# Mutating an antibody Fv against a Streptococcus XRE family transcriptional regulator

Target, the XRE family transcriptional regulator: MTKTAPNRIKALRKEAGLTQQALADHLGLNRQAISSWERGVNSLRVDHAEKVGQFFRVSAGYVLGLTMDKTDHGLRKR

Starting Fv, numbered sequentially along each chain: VH: QVQLVQSGAEVKKPGASVKVSCKASGYTFTSYYMQWVRQAPGQGLEWMGEINPSSGYTEYTENFKDRVTMTRDTSTSTVYMELSSLRSEDTAVYYCARLIPIVGDKDDEEVWGQGTLVTVSS VL: DIQMTQSPSSLSASVGDRVTITCGASENVYKILNWYQQKPGKAPKLLIYGASNLADGVPSRFSGSGSGTDFTLTISSLQPEDFATYYCQNNLPPSTTFGQGTKVEIK

Co-folded model of the target and the binder:
Amino acid sequence: MTKTAPNRIKALRKEAGLTQQALADHLGLNRQAISSWERGVNSLRVDHAEKVGQFFRVSAGYVLGLTMDKTDHGLRKR
Amino acid sequence: QVQLVQSGAEVKKPGASVKVSCKASGYTFTSYYMQWVRQAPGQGLEWMGEINPSSGYTEYTENFKDRVTMTRDTSTSTVYMELSSLRSEDTAVYYCARLIPIVGDKDDEEVWGQGTLVTVSS
Amino acid sequence: DIQMTQSPSSLSASVGDRVTITCGASENVYKILNWYQQKPGKAPKLLIYGASNLADGVPSRFSGSGSGTDFTLTISSLQPEDFATYYCQNNLPPSTTFGQGTKVEIK
Repeated sequence: MTKTAPNRIKALRKEAGLTQQALADHLGLNRQAISSWERGVNSLRVDHAEKVGQFFRVSAGYVLGLTMDKTDHGLRKR
Repeated sequence: QVQLVQSGAEVKKPGASVKVSCKASGYTFTSYYMQWVRQAPGQGLEWMGEINPSSGYTEYTENFKDRVTMTRDTSTSTVYMELSSLRSEDTAVYYCARLIPIVGDKDDEEVWGQGTLVTVSS
Repeated sequence: DIQMTQSPSSLSASVGDRVTITCGASENVYKILNWYQQKPGKAPKLLIYGASNLADGVPSRFSGSGSGTDFTLTISSLQPEDFATYYCQNNLPPSTTFGQGTKVEIK
């Protein structure tokens, strides 16, 4: 598999005003992992989605794009 | 309607512990972090820590990490904050709050409990 | 923990005045900064999230700006209901910190 389902990492990161490098630093990850997840070239595992979710204070399911509830409110257009 | 309802006021002696409950209703309990913030009389807001009700993950501020324990019961949609080794300076109103996500959006409702006065006196 | 310093600690103003409150962070908090209003005996109310986004139901006379370490809350034309204490909040994990507060009083 060369592509995975969309996730919300890019949207969350941009809303917080973070570069990929800054987010990676706060998570203790390398920037290439963030970039790979945002481009959909590597699977985002549940444990990494939980780490991202802890940082953004959202559920891992929200990070993974698994919730269909738009009233979960993190993706309102500007 | 989203509500956070806290247990009633408490009077404690120095050295005792207090456990404040916060019952959530009107939303999916496990989808949002819950925070605890206190405010001593005439003072500002002090963040104590947070819990993810889904996983039980907790984060405490340095000032409280040795004395605070936050837990939850998903069957009753309730979080608890226990503060031990109480001193007179722990006299405060303790709030639970459902945190808006780190950036949120304008439709997210940040919801606060009504507050629980804990008085620590001899 | 990241320290948040508000200025001024208090101010007196008249209805109709433009009020500016500043908040400085000891470290870069990006845009992960909220503003709260609190009236005596009540829980805080969120005004601004993500440095500049107006929370739902908050009047448009409130605005926020800044990123990094320097942030500003502005009330363009002060109203009677705006006399309160205002707090900035760094919301950058792992810790969250409030500023010490700015009390806005009627002149």

All structures and binding changes were computed from modelled interfaces, and none was measured.

## 1. VL T96I

VL T96, in CDR-L3, hydrogen-bonded to target R57. The takeaway for T96I was that predicted binding improved, making it the running best.

Isoleucine only grazed R57, and VL N91 lost its backbone hydrogen bond to that arginine. However, VH P101 now packed against target K70, and VL I32 against target F55, so the benefit may have been indirect.

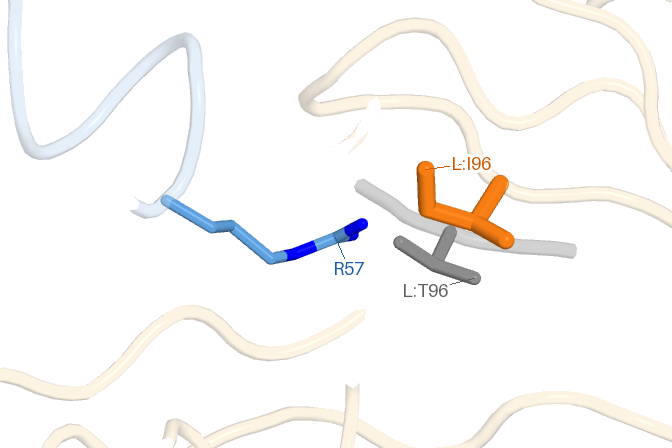
VL T96I beside target R57, with the old side chain gray, the new one orange and target residues blue. Only one of the repeated predictions is pictured each time, with dashes for its possible hydrogen bonds; the text follows the consensus of the predictions, so the two can differ.

## 2. VL N91D

VL N91, in CDR-L3, still hydrogen-bonded to target R57. In our computational screen, N91D was predicted to weaken binding, and it was dropped.

Aspartate formed a salt bridge with R57, which perhaps did not repay the cost of stripping water from a charged group.

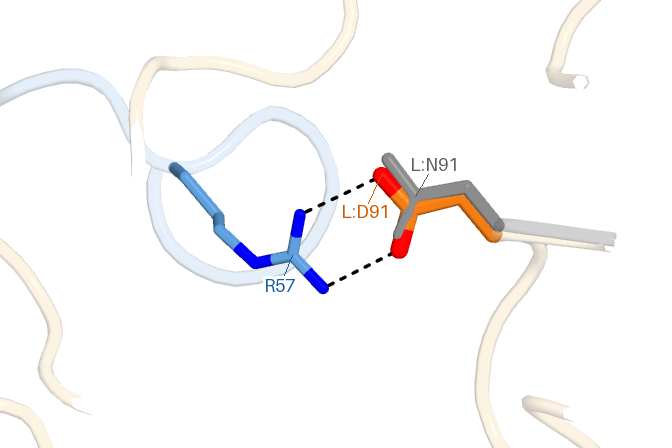
VL N91D beside target R57.

## 3. VH Y32V

VH Y32, in CDR-H1, rested against target T71. Judged against the running best, Y32V diminished predicted binding and was set aside.

Valine only brushed target T71, D72 and H73, and VL I32 lost contact with target F55. The short side chain probably lacked the ring's reach.

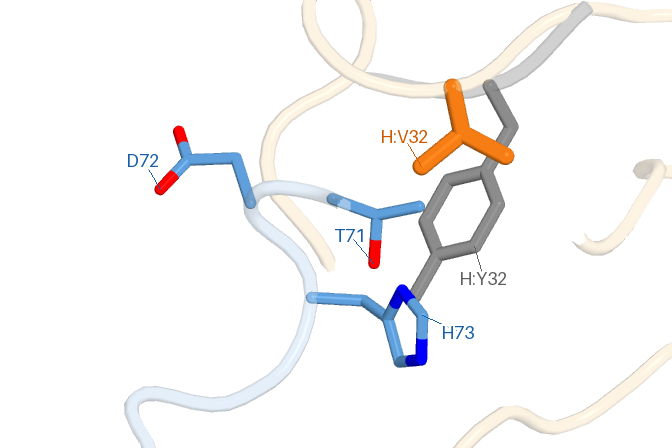
VH Y32V with target T71, D72 and H73.

## 4. VH G104R

VH G104, in CDR-H3, made a backbone hydrogen bond to target K70. With G104R, the complex was expected to form far less readily, so glycine stayed.

Arginine scarcely reached K70, and the hydrogen bond vanished, as did the packing of VH P101 on K70 and VL I32 on target F55. Charge repulsion or the loss of glycine's backbone freedom could have been responsible.

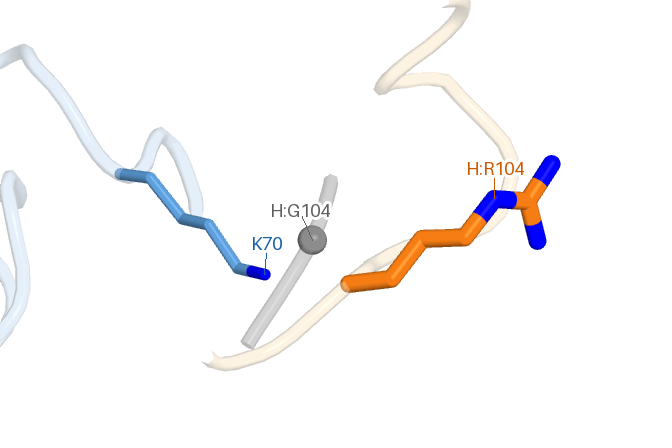
VH G104R beside target K70.

## 5. VH S55E, VH P101Y and VL I32F

VH S55 (CDR-H2) had no stable target contact, VH P101 (CDR-H3) touched target V58 and K70, and VL I32 (CDR-L1) touched target A16 and F55. The takeaway for this trio was that predicted binding deteriorated sharply, and none was kept.

The Fv shifted. VH E55 grazed target R78, VH Y101 met target R57, and VL F32 touched target A16, L18, F55 and F56. VH I102 lost its backbone bond to F56. The larger rings may have displaced CDR-H3, though no mutation could be blamed individually.

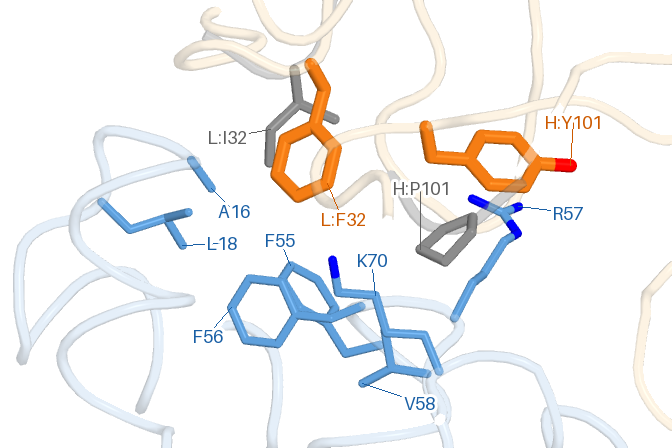
VL I32F and VH P101Y with target A16, L18, F55, F56, R57, V58 and K70.

## 6. VH Y33T

VH Y33, in CDR-H1, lay against target R57. Y33T was predicted to strengthen binding and became the running best.

Threonine hardly touched R57, and VL I32 left target F55, but VH N52 gained a hydrogen bond to target Q54. Removing the bulky tyrosine may have let CDR-H2 settle closer.

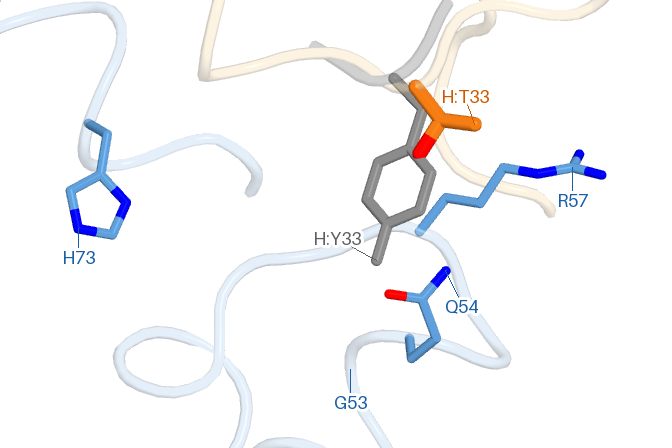
VH Y33T with target G53, Q54, R57 and H73.

## 7. VH T33H, VH Y57F and VL P94G

VH T33 grazed target R57, VH Y57 (CDR-H2) packed against target Q54, and VL P94 (CDR-L3) had no lasting target contact. Judged against the running best, the combination improved predicted binding, and all three mutations were carried forward.

VH H33 packed against both Q54 and R57, VH F57 stayed on Q54, and VL G94 still had no steady partner. Histidine may have offered a useful intermediate size, but its contribution was not isolated.

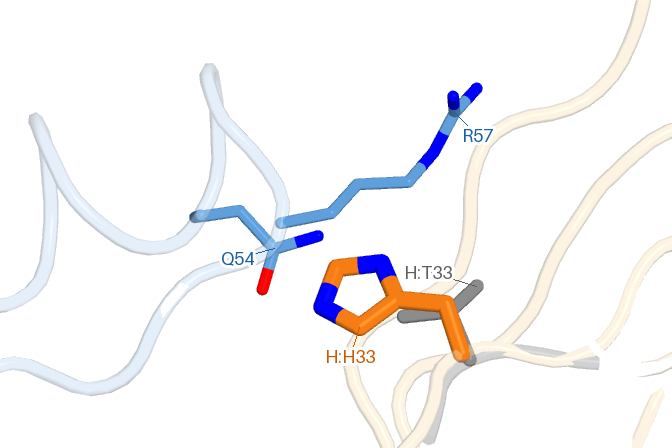
VH T33H with target Q54 and R57.

## 8. VL Y30F

VL Y30, in CDR-L1, covered target G17, L18 and A22. With Y30F, the complex was expected to form about as readily, so tyrosine stayed.

Phenylalanine covered the same residues, suggesting that the ring mattered more than its hydroxyl.

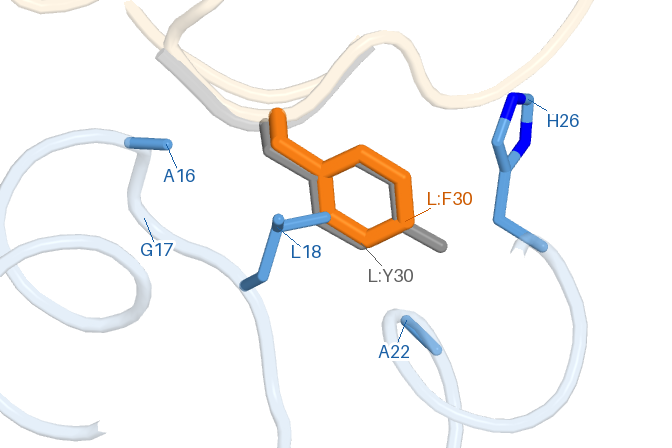
VL Y30F with target A16, G17, L18, A22 and H26.

## 9. VH S55Y

VH S55 lightly touched target Q54. The takeaway for S55Y was that predicted binding held roughly steady, and the running best stood.

Tyrosine hydrogen-bonded to the target's E50. At the interface edge, this bond may have been worth little more than one to water.

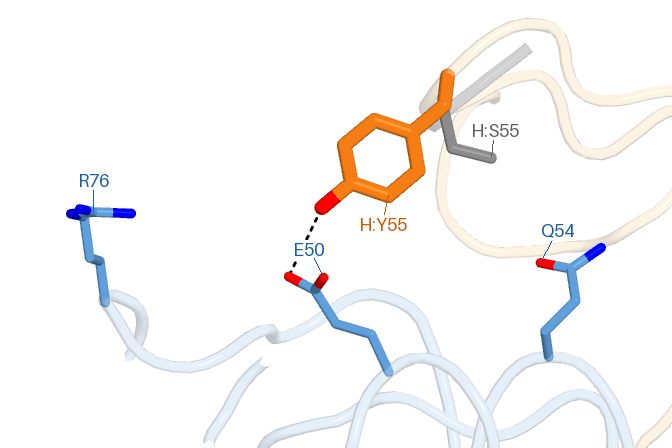
VH S55Y with target E50, Q54 and R76.

## 10. VH H33Y, VH N52E and VH V103T

VH H33 touched target Q54 and R57, VH N52 hydrogen-bonded to Q54, and VH V103 (CDR-H3) lay against target E15, A16 and F56. Together, the mutations were predicted to weaken binding and were dropped.

VH Y33 kept only R57, and VH E52 made no hydrogen bond to Q54. VH T103 touched target L12, E15 and F56 and hydrogen-bonded to target K70. A looser hold on Q54 may have outweighed the gains, although the effects could not be separated.

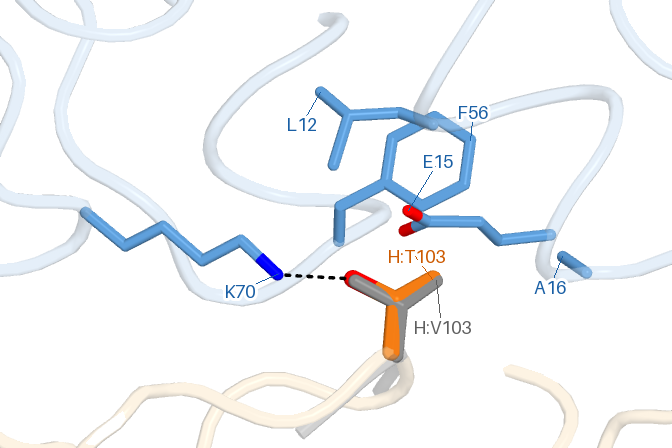
VH V103T with target L12, E15, A16, F56 and K70.

## 11. VH I102V

VH I102, in CDR-H3, bonded backbone to backbone with target F56 and packed against target F56 and R57. Judged against the running best, I102V greatly diminished predicted binding and was discarded.

Valine kept those contacts, so they did not explain the drop. Elsewhere some contacts formed, but VH H33 lost target Q54 and R57, and VH N52 lost its bond to Q54. Removing one methyl group may have subtly reseated VH.

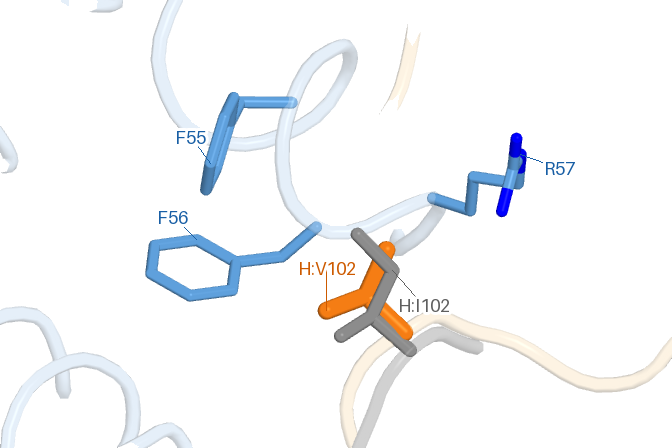
VH I102V with target F55, F56 and R57.

## 12. VL I32L

VL I32 sat against target A16 and L18. With I32L, the complex was expected to form about as readily, and isoleucine remained.

Leucine kept A16 but lost L18, suggesting some tolerance for aliphatic side chains of similar size.

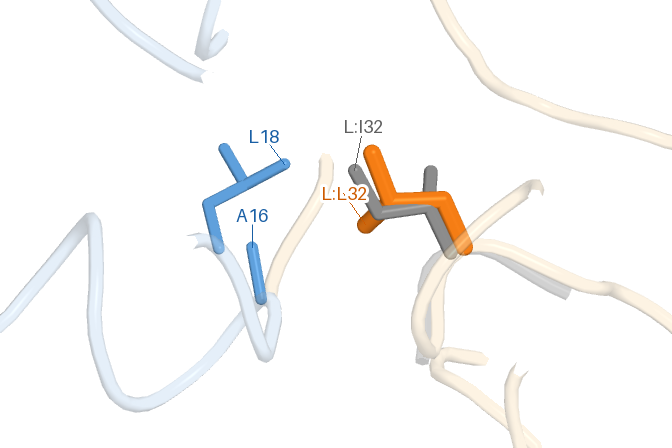
VL I32L with target A16 and L18.

## 13. VH V103R

VH V103 nestled against target E15, A16 and F56. The takeaway for V103R was that predicted binding deteriorated severely, so valine stayed.

Arginine touched target L12, formed a salt bridge with E15 and hydrogen-bonded to target Y62. It also left A16 and F56 and brought positive charge near target K70, which now bonded to its backbone instead of that of VH G104. Lost nonpolar packing and repulsion probably outweighed the new bonds.

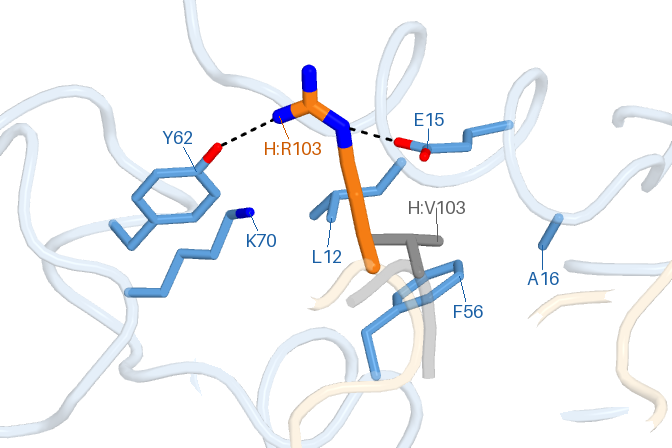
VH V103R with target L12, E15, A16, F56, Y62 and K70.

## 14. VH L99Y, VL K31R and VL I32P

VH L99 (CDR-H3) leaned on target R57. VL K31 (CDR-L1) touched target G17 and bonded backbone to backbone with target A16, while VL I32 touched target A16 and L18. The variant was predicted to weaken binding greatly and was not kept.

VH Y99 added a hydrogen bond to R57, VL R31 added bonds to the backbone of target K14 and E15, and VL P32 lost L18. These contacts hardly explained the drop. Proline may have strained CDR-L1, but it was not tested alone.

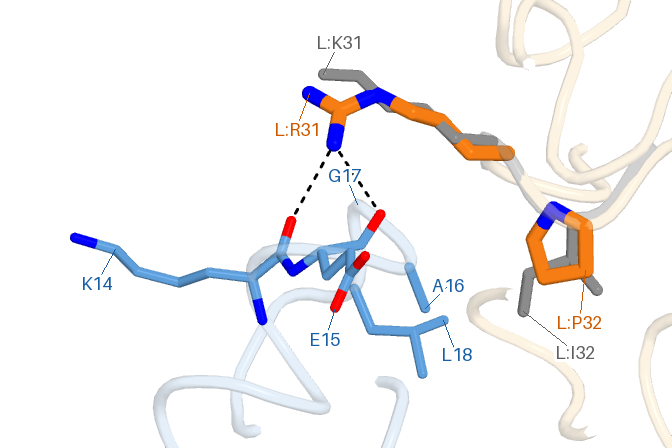
VL K31R and VL I32P with target K14, E15, A16, G17 and L18.

## 15. VH E50A

VH E50, in CDR-H2, formed a salt bridge with target R57. Judged against the running best, E50A left predicted binding essentially unchanged and was not adopted.

Alanine made no stable target contact, while hydrogen bonds appeared from the VH V103 backbone to target K70 and from VL Y30 to target H26. These may have compensated, or the bridge may have contributed little.

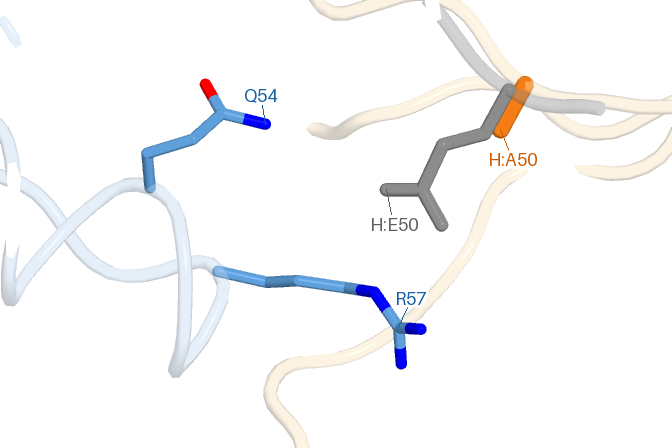
VH E50A with target Q54 and R57.

## 16. VH Y32M, VH L99F and VL Y30E

VH Y32 touched target T71, VH L99 touched target R57, and VL Y30 covered target G17, L18 and A22. With all three mutated, the complex was expected to form far less readily, and the variant was dropped.

The Fv could not be placed reliably, so its contacts were unknown. Putting glutamate on a nonpolar patch was one plausible cause.

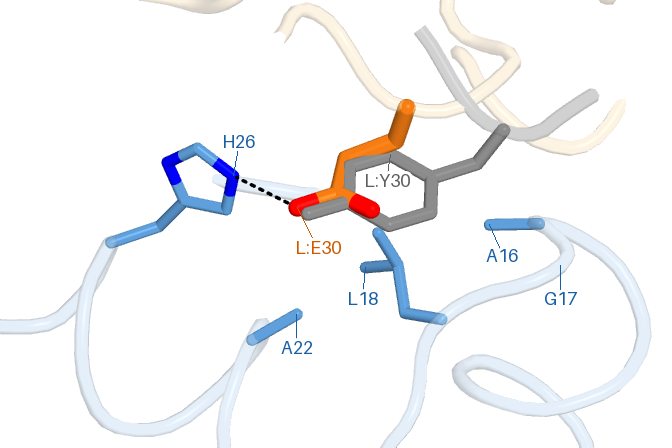
VL Y30E with target A16, G17, L18, A22 and H26.

## What the predictions favored

The overall best was variant 7, carrying VH Y33H, VH Y57F, VL P94G and VL T96I. It was predicted to bind far better than the start.

Final Fv: VH: QVQLVQSGAEVKKPGASVKVSCKASGYTFTSYHMQWVRQAPGQGLEWMGEINPSSGFTEYTENFKDRVTMTRDTSTSTVYMELSSLRSEDTAVYYCARLIPIVGDKDDEEVWGQGTLVTVSS VL: DIQMTQSPSSLSASVGDRVTITCGASENVYKILNWYQQKPGKAPKLLIYGASNLADGVPSRFSGSGSGTDFTLTISSLQPEDFATYYCQNNLPGSITFGQGTKVEIK

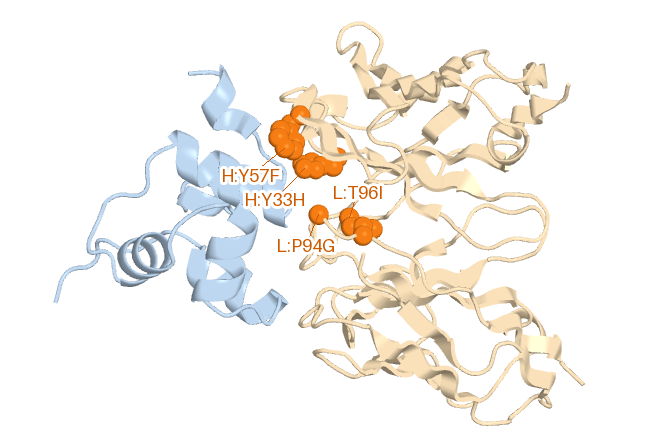
The final complex, with the target pale blue, the binder pale orange and side chains that differ from the start as orange spheres.

The predictions favored a closely fitted CDR-H3: isoleucine at VH 102 against target F56 and R57, a compact nonpolar residue at VH 103, and glycine at VH 104 beside target K70. They preferred something smaller than tyrosine at VH 33, with VH N52 hydrogen-bonding to target Q54, and tyrosine over valine at VH 32. In VL, they favored isoleucine over threonine at 96 and neutral asparagine at 91. Tyrosine or phenylalanine served at VL 30, and isoleucine or leucine at VL 32.

The predictions disfavored arginine near target K70, aspartate at VL 91 and shortening VH I102. Extra salt bridges and hydrogen bonds were no guarantee of better predicted binding.